Reading a small binder against a DUF2019 domain, one variant at a time

The target is a DUF2019 domain-containing protein from Geobacter sp. DSM 9736, and the sequence used here may be only one domain of it. Structures and effects on binding alike come from a prediction model; none has been measured at the bench.

Target sequence: MSDEKVSRLQIRFTAAAKAHHDAIESMDEVRAVSHARLIEGLACSLRQLGDAGHGAVMALLACDEDAVAGMAAVCFIRSHTENSVAILRRLSEKHDLLGFRASVALERWEAGEWGP

Starting binder, 79 residues: MMTEEEAVRFIRLLRAFADFPHGDYDGESGSGLSPKILRRLQAFMKQYLKEKGIRLSPAKDELRDRIFEELIAEAEAAA

Folding the sequences together gives this model.
Amino acid sequence: MSDEKVSRLQIRFTAAAKAHHDAIESMDEVRAVSHARLIEGLACSLRQLGDAGHGAVMALLACDEDAVAGMAAVCFIRSHTENSVAILRRLSEKHDLLGFRASVALERWEAGEWGP
Amino acid sequence: MMTEEEAVRFIRLLRAFADFPHGDYDGESGSGLSPKILRRLQAFMKQYLKEKGIRLSPAKDELRDRIFEELIAEAEAAA
Repeated sequence: MSDEKVSRLQIRFTAAAKAHHDAIESMDEVRAVSHARLIEGLACSLRQLGDAGHGAVMALLACDEDAVAGMAAVCFIRSHTENSVAILRRLSEKHDLLGFRASVALERWEAGEWGP
Repeated sequence: MMTEEEAVRFIRLLRAFADFPHGDYDGESGSGLSPKILRRLQAFMKQYLKEKGIRLSPAKDELRDRIFEELIAEAEAAA
């Protein structure tokens, strides 16, 4: 049951992150907000699993889809710092929405301004 | 094809996207982004519109810059 729940959370996070990025690129405010809230809830659920969620978080960070990897990096930087920072550094070299978001996130993290 | 209201919403949405997970998700507040970052977002928006093939009239260019001026003033006041 625990591994099935973790797998479902990982699949939903992946789909939601891709849908969120598509909504932003389409200037679809309603869908972007809806998916952002869904992503926050999924991230919260994965964090609450602790060690049981670790494999899913690592898989999300390693995802070939930059929208997924980038979202995972900002959601899990506290628990998976080295992997998340590496992803944000790689994405920040891009000249698109994901690259800009990554550069802002890195600046906040490195300045100690990530917040509680 | 972007209207003035759509441009305002898109700018605020990009700000919320850049501030995720710290900001609200609907782009209505400027929480979390410094004046320095907001100036970077302004520059990024100019490049992004150019990449998408969207040309703004002089009036819309002025509107965009006025929106960013207001956002930066809010951020400076919150500091």

How does this starting design sit? In the model, two of its helices and the loop between them cover a mostly helical face of the target. From helix 1, binder Phe17 rests among target His20, Ile24, Leu97 and Arg101, while binder Asp19 forms a salt bridge with target Arg108. In the loop, binder Phe20 meets target Ala36, Met71, Val74 and Cys75, and binder His22 hydrogen-bonds to the backbone of target Trp114. From helix 2, binder Leu41 and Phe44 lie against target Phe100, and binder Arg40 pairs with target Glu107. Every mutation below is in the binder, and each variant is compared with the parent sequence, the best design so far.

1. Does F10W/D19E improve binding, or is it a liability? Prediction: neither; it's neutral, and the parent sequence stays. Both positions are in helix 1. Trp10 keeps Phe10's contact with target Met27, and Glu19 keeps Asp19's salt bridge with target Arg108, adding a backbone hydrogen bond to target Arg101. The likely reason is that each swap preserves chemical character, aromatic for aromatic and acid for acid. Nearby, binder Pro21 and His22 lose their contacts with target Trp114.

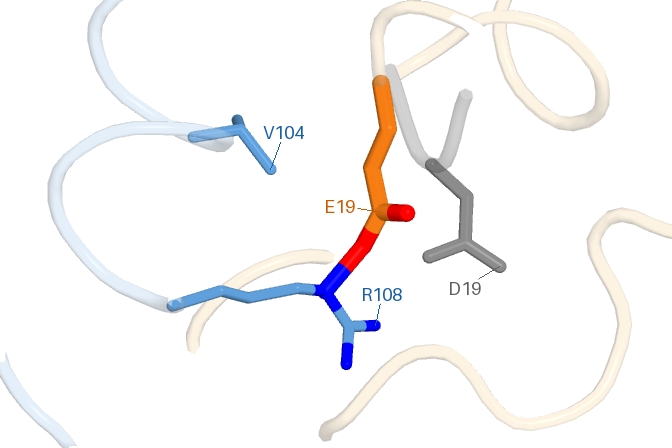
D19E beside target Val104 and Arg108, with the old side chain in gray, the new one in orange and the target's residues in blue. The close-ups each come from a single predicted structure, whose polar contacts are dashed; the text counts only contacts that most of the models share.

2. Is F17S/F20T likely to strengthen binding? Prediction: no, it probably weakens it, and the parent sequence stays. Phe17, in helix 1, touches target His20, Ile24, Leu97 and Arg101; Ser17 keeps only Arg101. Phe20, in the loop, covers target Ala36, Met71, Val74 and Cys75; Thr20 holds none of them reliably. The whole pose also shifts. Small polar side chains probably cannot replace two large aromatic ones here, though the pair does not show which loss matters more.

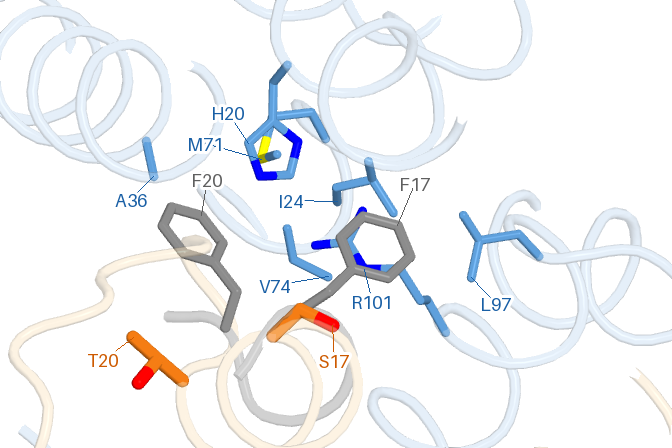
F17S and F20T, with target His20, Ile24, Ala36, Met71, Val74, Leu97 and Arg101.

3. Would I37Q/F44Y leave the binder binding the target any differently from the parent sequence? Prediction: yes, more weakly, so the parent sequence stays. Both residues are in helix 2. Ile37 lies against target Val104 and Glu107, and Phe44 against target Asp96, Leu97 and Phe100. The model gives no dependable placement for the variant, so its new contacts cannot be read. One plausible reason is that both mutations add polarity where the parent sequence makes largely greasy contacts.

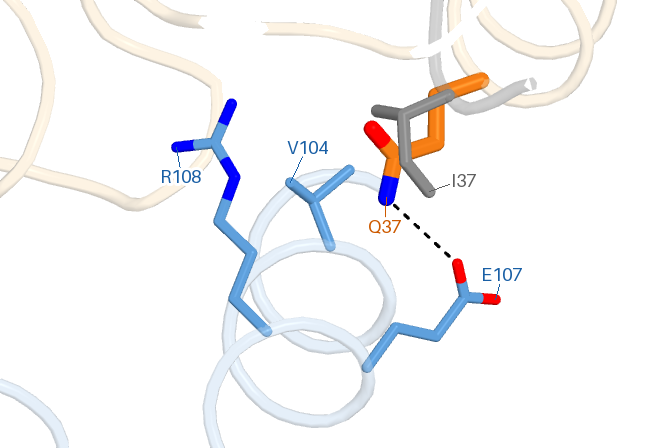
I37Q in helix 2, with target Val104, Glu107 and Arg108.

4. Does F17R/R40V improve binding, or is it a liability? Prediction: it's a liability, and a large one; the parent sequence stays. In helix 1, Phe17 sits among target His20, Ile24, Leu97 and Arg101. In helix 2, Arg40 touches target Phe100 and forms a salt bridge with target Glu107. The variant's pose is too uncertain to interpret, but charge offers a likely reason: Arg17 brings a positive charge towards target Arg101, while Val40 cannot pair with Glu107. The two effects remain tangled.

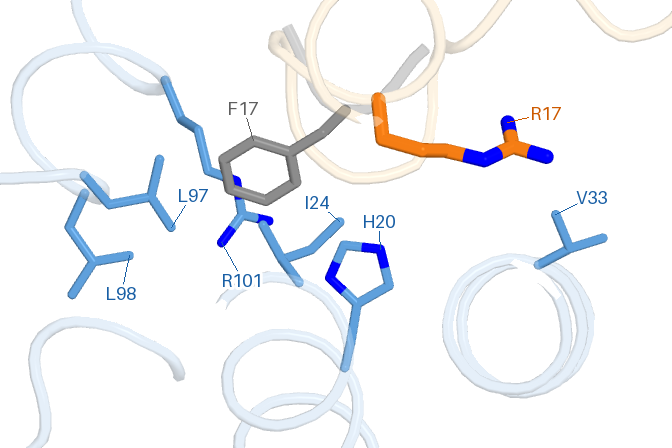
F17R in helix 1, with target His20, Ile24, Val33, Leu97, Leu98 and Arg101.

5. Is R9H/Y48K likely to strengthen binding? Prediction: no, it probably weakens it, and the parent sequence is kept. Arg9, in helix 1, makes only marginal contact with target Glu29, while Tyr48, in helix 2, lies against target Leu97. No trustworthy arrangement emerges for His9 or Lys48. Replacing an aromatic ring with a charged chain beside a leucine may be part of the cause, but R9H came along too, so the blame cannot be assigned.

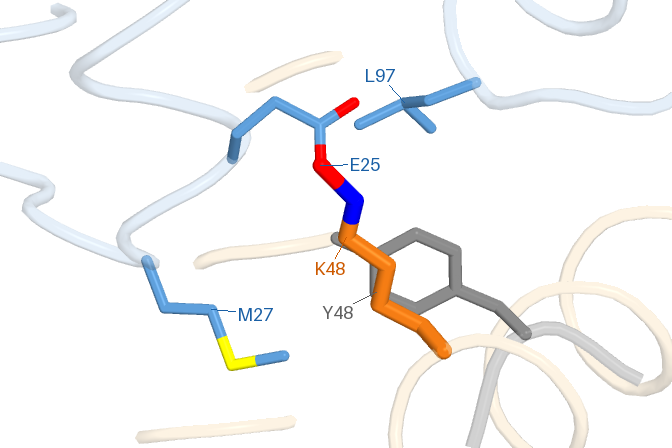
Y48K in helix 2, with target Glu25, Met27 and Leu97.

6. Would P21L/K36I leave the binder binding the target any differently from the parent sequence? Prediction: yes, much more weakly, so the parent sequence stays. Pro21, in the loop, touches target Trp114; Lys36, in helix 2, only grazes target Glu107. Ile36 gives up a positive charge near that acid, which may contribute. Still, these starting contacts are modest, the new pose is unreliable, and neither fact explains so large a drop.

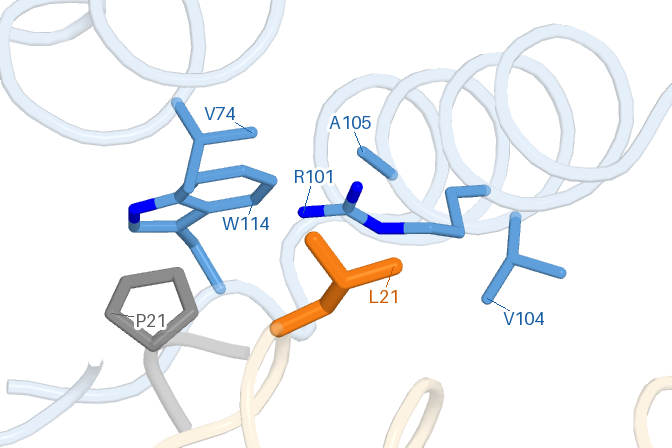
P21L in the loop, with target Val74, Arg101, Val104, Ala105 and Trp114.

7. Does K36R/K60Q improve binding, or is it a liability? Prediction: it improves binding, and this variant becomes the new parent sequence. In helix 2, Lys36's slight contact with target Glu107 becomes a salt bridge from Arg36. In helix 3, residue 60 has no steady contact with the target before or after. Elsewhere, binder Leu33 now meets target Arg108, and binder Ile54 meets target Met27. The new charge pairing is the likelier reason for the gain, but no variant tests K36R alone.

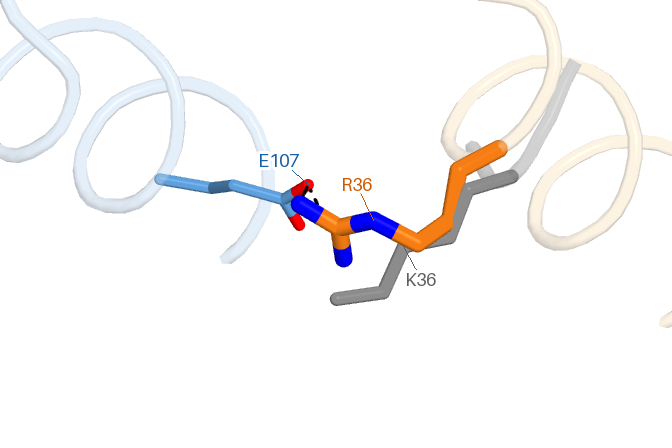
K36R in helix 2, with target Glu107.

8. Is H22P likely to strengthen binding? Prediction: no, it probably weakens it, and the parent sequence with Arg36 and Gln60 stays. His22, in the loop, touches target Arg108, Trp114 and Gly115, and hydrogen-bonds to Trp114, including its backbone. Pro22 touches target Ala36 instead. Proline's side chain cannot form hydrogen bonds, which probably accounts for at least part of the loss. Binder Ile54 also parts from target Met27.

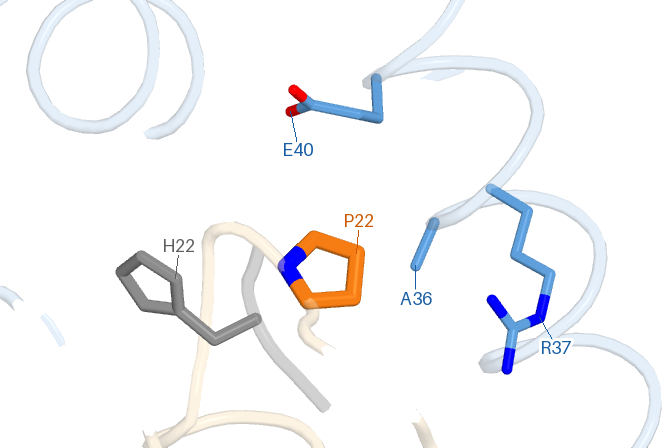
H22P with target Ala36, Arg37 and Glu40, the old binder laid onto the new pose.

9. Would R9Y/L41E leave the binder binding the target any differently from the parent sequence? Prediction: yes, much more weakly, so nothing is carried forward. Arg9, in helix 1, now forms a salt bridge with target Glu29, and Leu41, in helix 2, lies against target Phe100. The variant has no clear pose. Tyr9 lacks the positive charge that suits Glu29, and Glu41 puts an acid where a greasy side chain met an aromatic one. Either could plausibly hurt, and this variant cannot separate them.

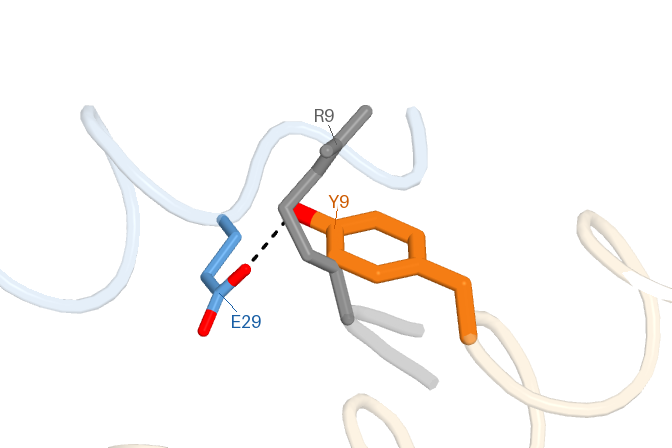
R9Y in helix 1, with target Glu29.

10. Does A18V improve binding, or is it a liability? Prediction: it improves binding by a large margin, and Val18 joins the parent sequence. Ala18, in helix 1, makes only slight contact with target Phe100, Arg101 and Val104; Val18 sits firmly against Phe100 and Val104. The likely reason is that a slightly larger greasy side chain suits this greasy spot. Binder Tyr48 and Lys52 also gain polar links to target Glu25, while binder His22 loses target Arg108, Asp26 loses its salt bridge with target Arg37, and Ile37 loses target Glu107.

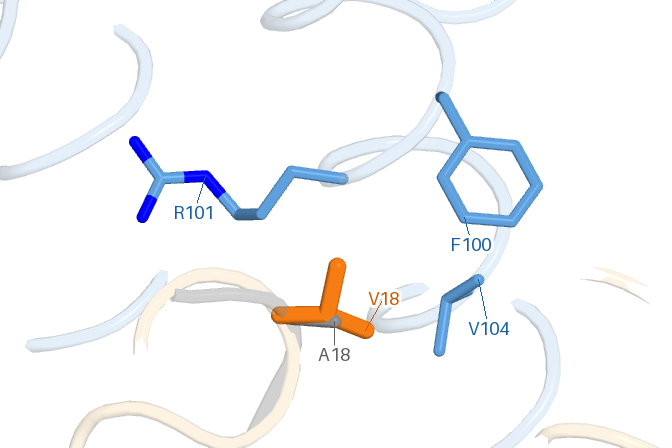
A18V in helix 1, with target Phe100, Arg101 and Val104.

11. Is M2P/R9A likely to strengthen binding? Prediction: no, probably neutral, and the parent sequence stays. Met2, near the start of the chain, has a faint contact with target Met27 that Pro2 lacks. In helix 1, Arg9's salt bridge with target Glu29 shrinks to a light touch from Ala9, and binder Leu33 leaves target Arg108. Losing a salt bridge would often be expected to cost something; here, perhaps, this one adds little to the whole.

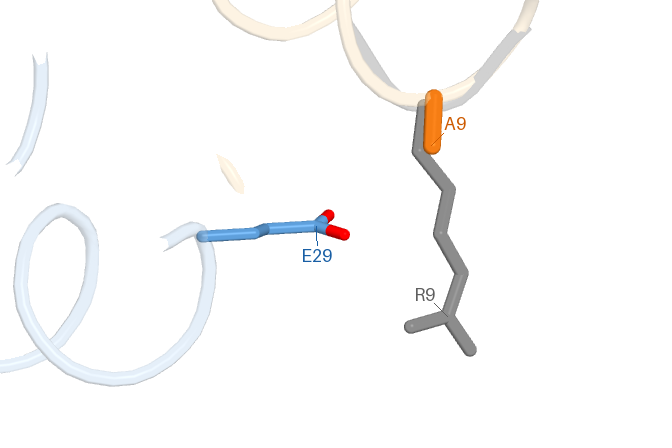
R9A in helix 1, with target Glu29.

12. Would F10R/E51R leave the binder binding the target any differently from the parent sequence? Prediction: yes, more strongly, and both mutations are carried forward. In helix 1, Arg10 still touches target Met27, as Phe10 did. In helix 2, Glu51's marginal contact with target His95 becomes a fuller one from Arg51, perhaps because arginine is the larger side chain. Binder Leu14 also gains target Met27, while binder Phe20 loses target Cys75. The contacts do not say which mutation matters more.

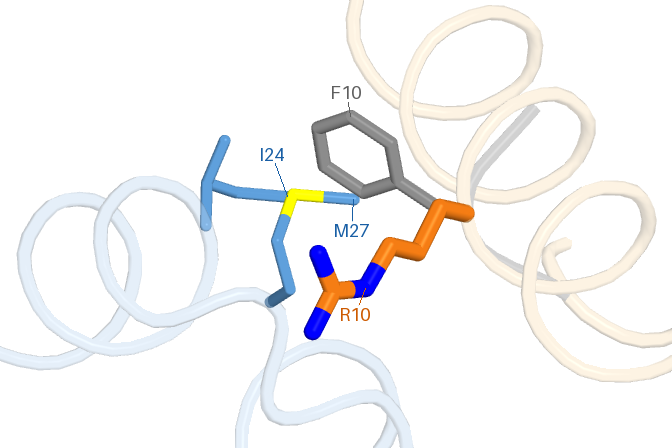
F10R in helix 1, with target Ile24 and Met27.

13. Does H22P improve binding in this new parent sequence, or is it a liability? Prediction: it's a liability, this time a large one, and His22 stays. His22 touches target Trp114 and Gly115 and hydrogen-bonds to the backbone of Trp114; Pro22 touches target Cys75 instead. Its neighbor, binder Phe20, also loses target Ala36, Ile39 and Glu40. As before, the missing side-chain hydrogen bond is a reasonable explanation, now accompanied by wider losses in the loop.

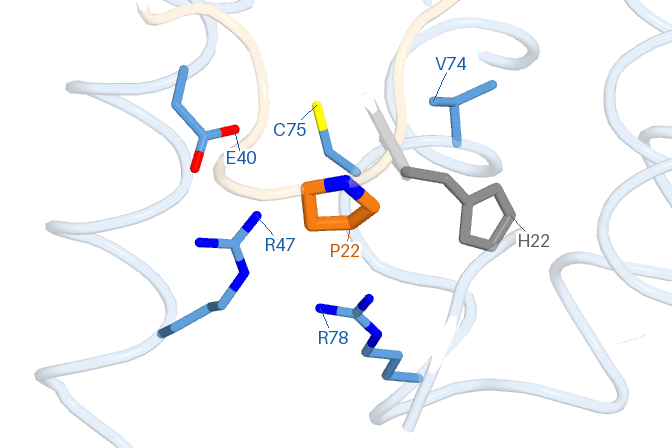
H22P with target Glu40, Arg47, Val74, Cys75 and Arg78, the old binder laid onto the new pose.

14. Is F17S/F20Y likely to strengthen binding? Prediction: no, it probably weakens it, and the parent sequence stays. Ser17 keeps target Arg101, adding a backbone hydrogen bond to it, but loses target His20, Ile24 and Leu97. Tyr20 trades target Ala36, Ile39, Glu40 and Met71 for Val74, Ala105 and Trp114, with a backbone hydrogen bond to Arg108. Binder His22 loses Trp114. Serine is probably too small to fill Phe17's place, and the new contacts made by Tyr20 do not make up the difference.

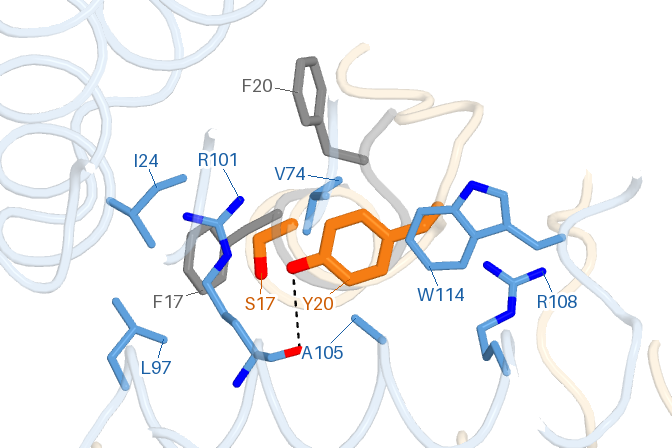
F17S and F20Y, with target Ile24, Val74, Leu97, Arg101, Ala105, Arg108 and Trp114.

15. Would F17S/H22P leave the binder binding the target any differently from the parent sequence? Prediction: yes, much more weakly, so the parent sequence holds. Ser17 retains target Ile24 and a backbone hydrogen bond to target Arg101, but not His20 or Leu97. Pro22 swaps target Trp114 and Gly115 for Met71, and binder Phe20 leaves Ala36, Ile39 and Glu40. The variant probably combines two losses, of aromatic bulk at 17 and of a polar link at 22, in unknown proportion.

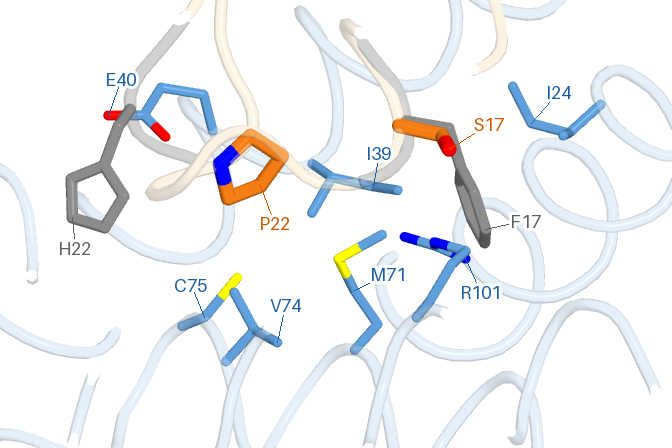
F17S and H22P, with target Ile24, Ile39, Glu40, Met71, Val74, Cys75 and Arg101.

16. Does F17L improve binding, or is it a liability? Prediction: it's a liability, and a large one, so Phe17 stays. Leu17 still touches target Ile24 and gains a backbone hydrogen bond to target Arg101, but its contacts with target His20 and Leu97 disappear. Binder Tyr25 also loses its hydrogen bond to His20. Leucine is greasy too, so greasiness alone seems insufficient; the size and aromatic ring of phenylalanine probably matter.

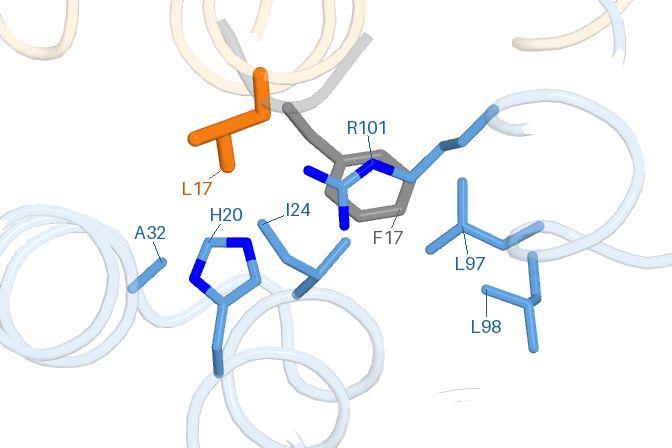
F17L in helix 1, with target His20, Ile24, Ala32, Leu97, Leu98 and Arg101.

The overall best is therefore the parent sequence carrying K36R/K60Q, A18V and F10R/E51R, predicted to bind far better than the starting design.

Final binder: MMTEEEAVRRIRLLRAFVDFPHGDYDGESGSGLSPRILRRLQAFMKQYLKRKGIRLSPAQDELRDRIFEELIAEAEAAA

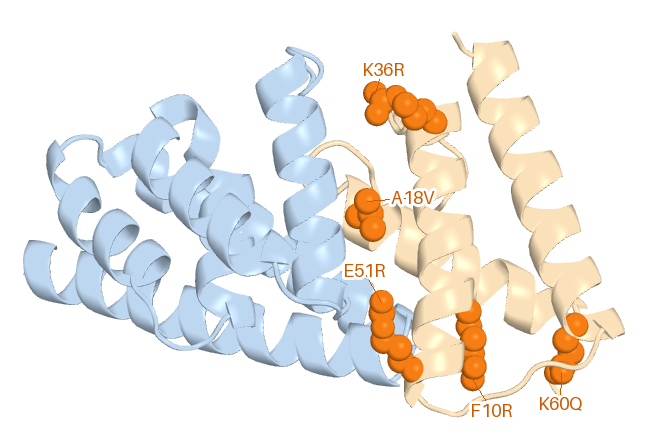
The whole final complex, with the target in pale blue, the binder in pale orange and the side chains that differ from the start shown as orange spheres.

What, then, does this target want from a binder? The predictions favor a large aromatic side chain at 17, set among target His20, Ile24, Leu97 and Arg101: serine, arginine and leucine all accompany losses there, and leucine does so alone. They favor valine over alanine at 18, against target Phe100 and Val104, and histidine at 22, where proline alone fails twice beside target Trp114.

Other lessons are less certain. An acid at 19 suits target Arg108, and aspartate and glutamate both serve. Positive charge at 36 and 40 suits target Glu107, though those positions were changed only in pairs. Greasy side chains at 37, 41 and 44 fit the surface around target Val104, Phe100 and Leu97; their polar replacements appear only in weaker pairs. Phenylalanine at 20 looks useful, but its replacements always came with F17S. Arginine at 51 may help near target His95. Position 10 seems forgiving, since phenylalanine, tryptophan and arginine all reach target Met27, and the salt bridge from Arg9 looks dispensable.

What is best avoided? The predictions advise against shrinking residue 17 or giving it a charge, against proline at 22, and, more tentatively, against placing polar or acidic groups on the greasy face of helix 2.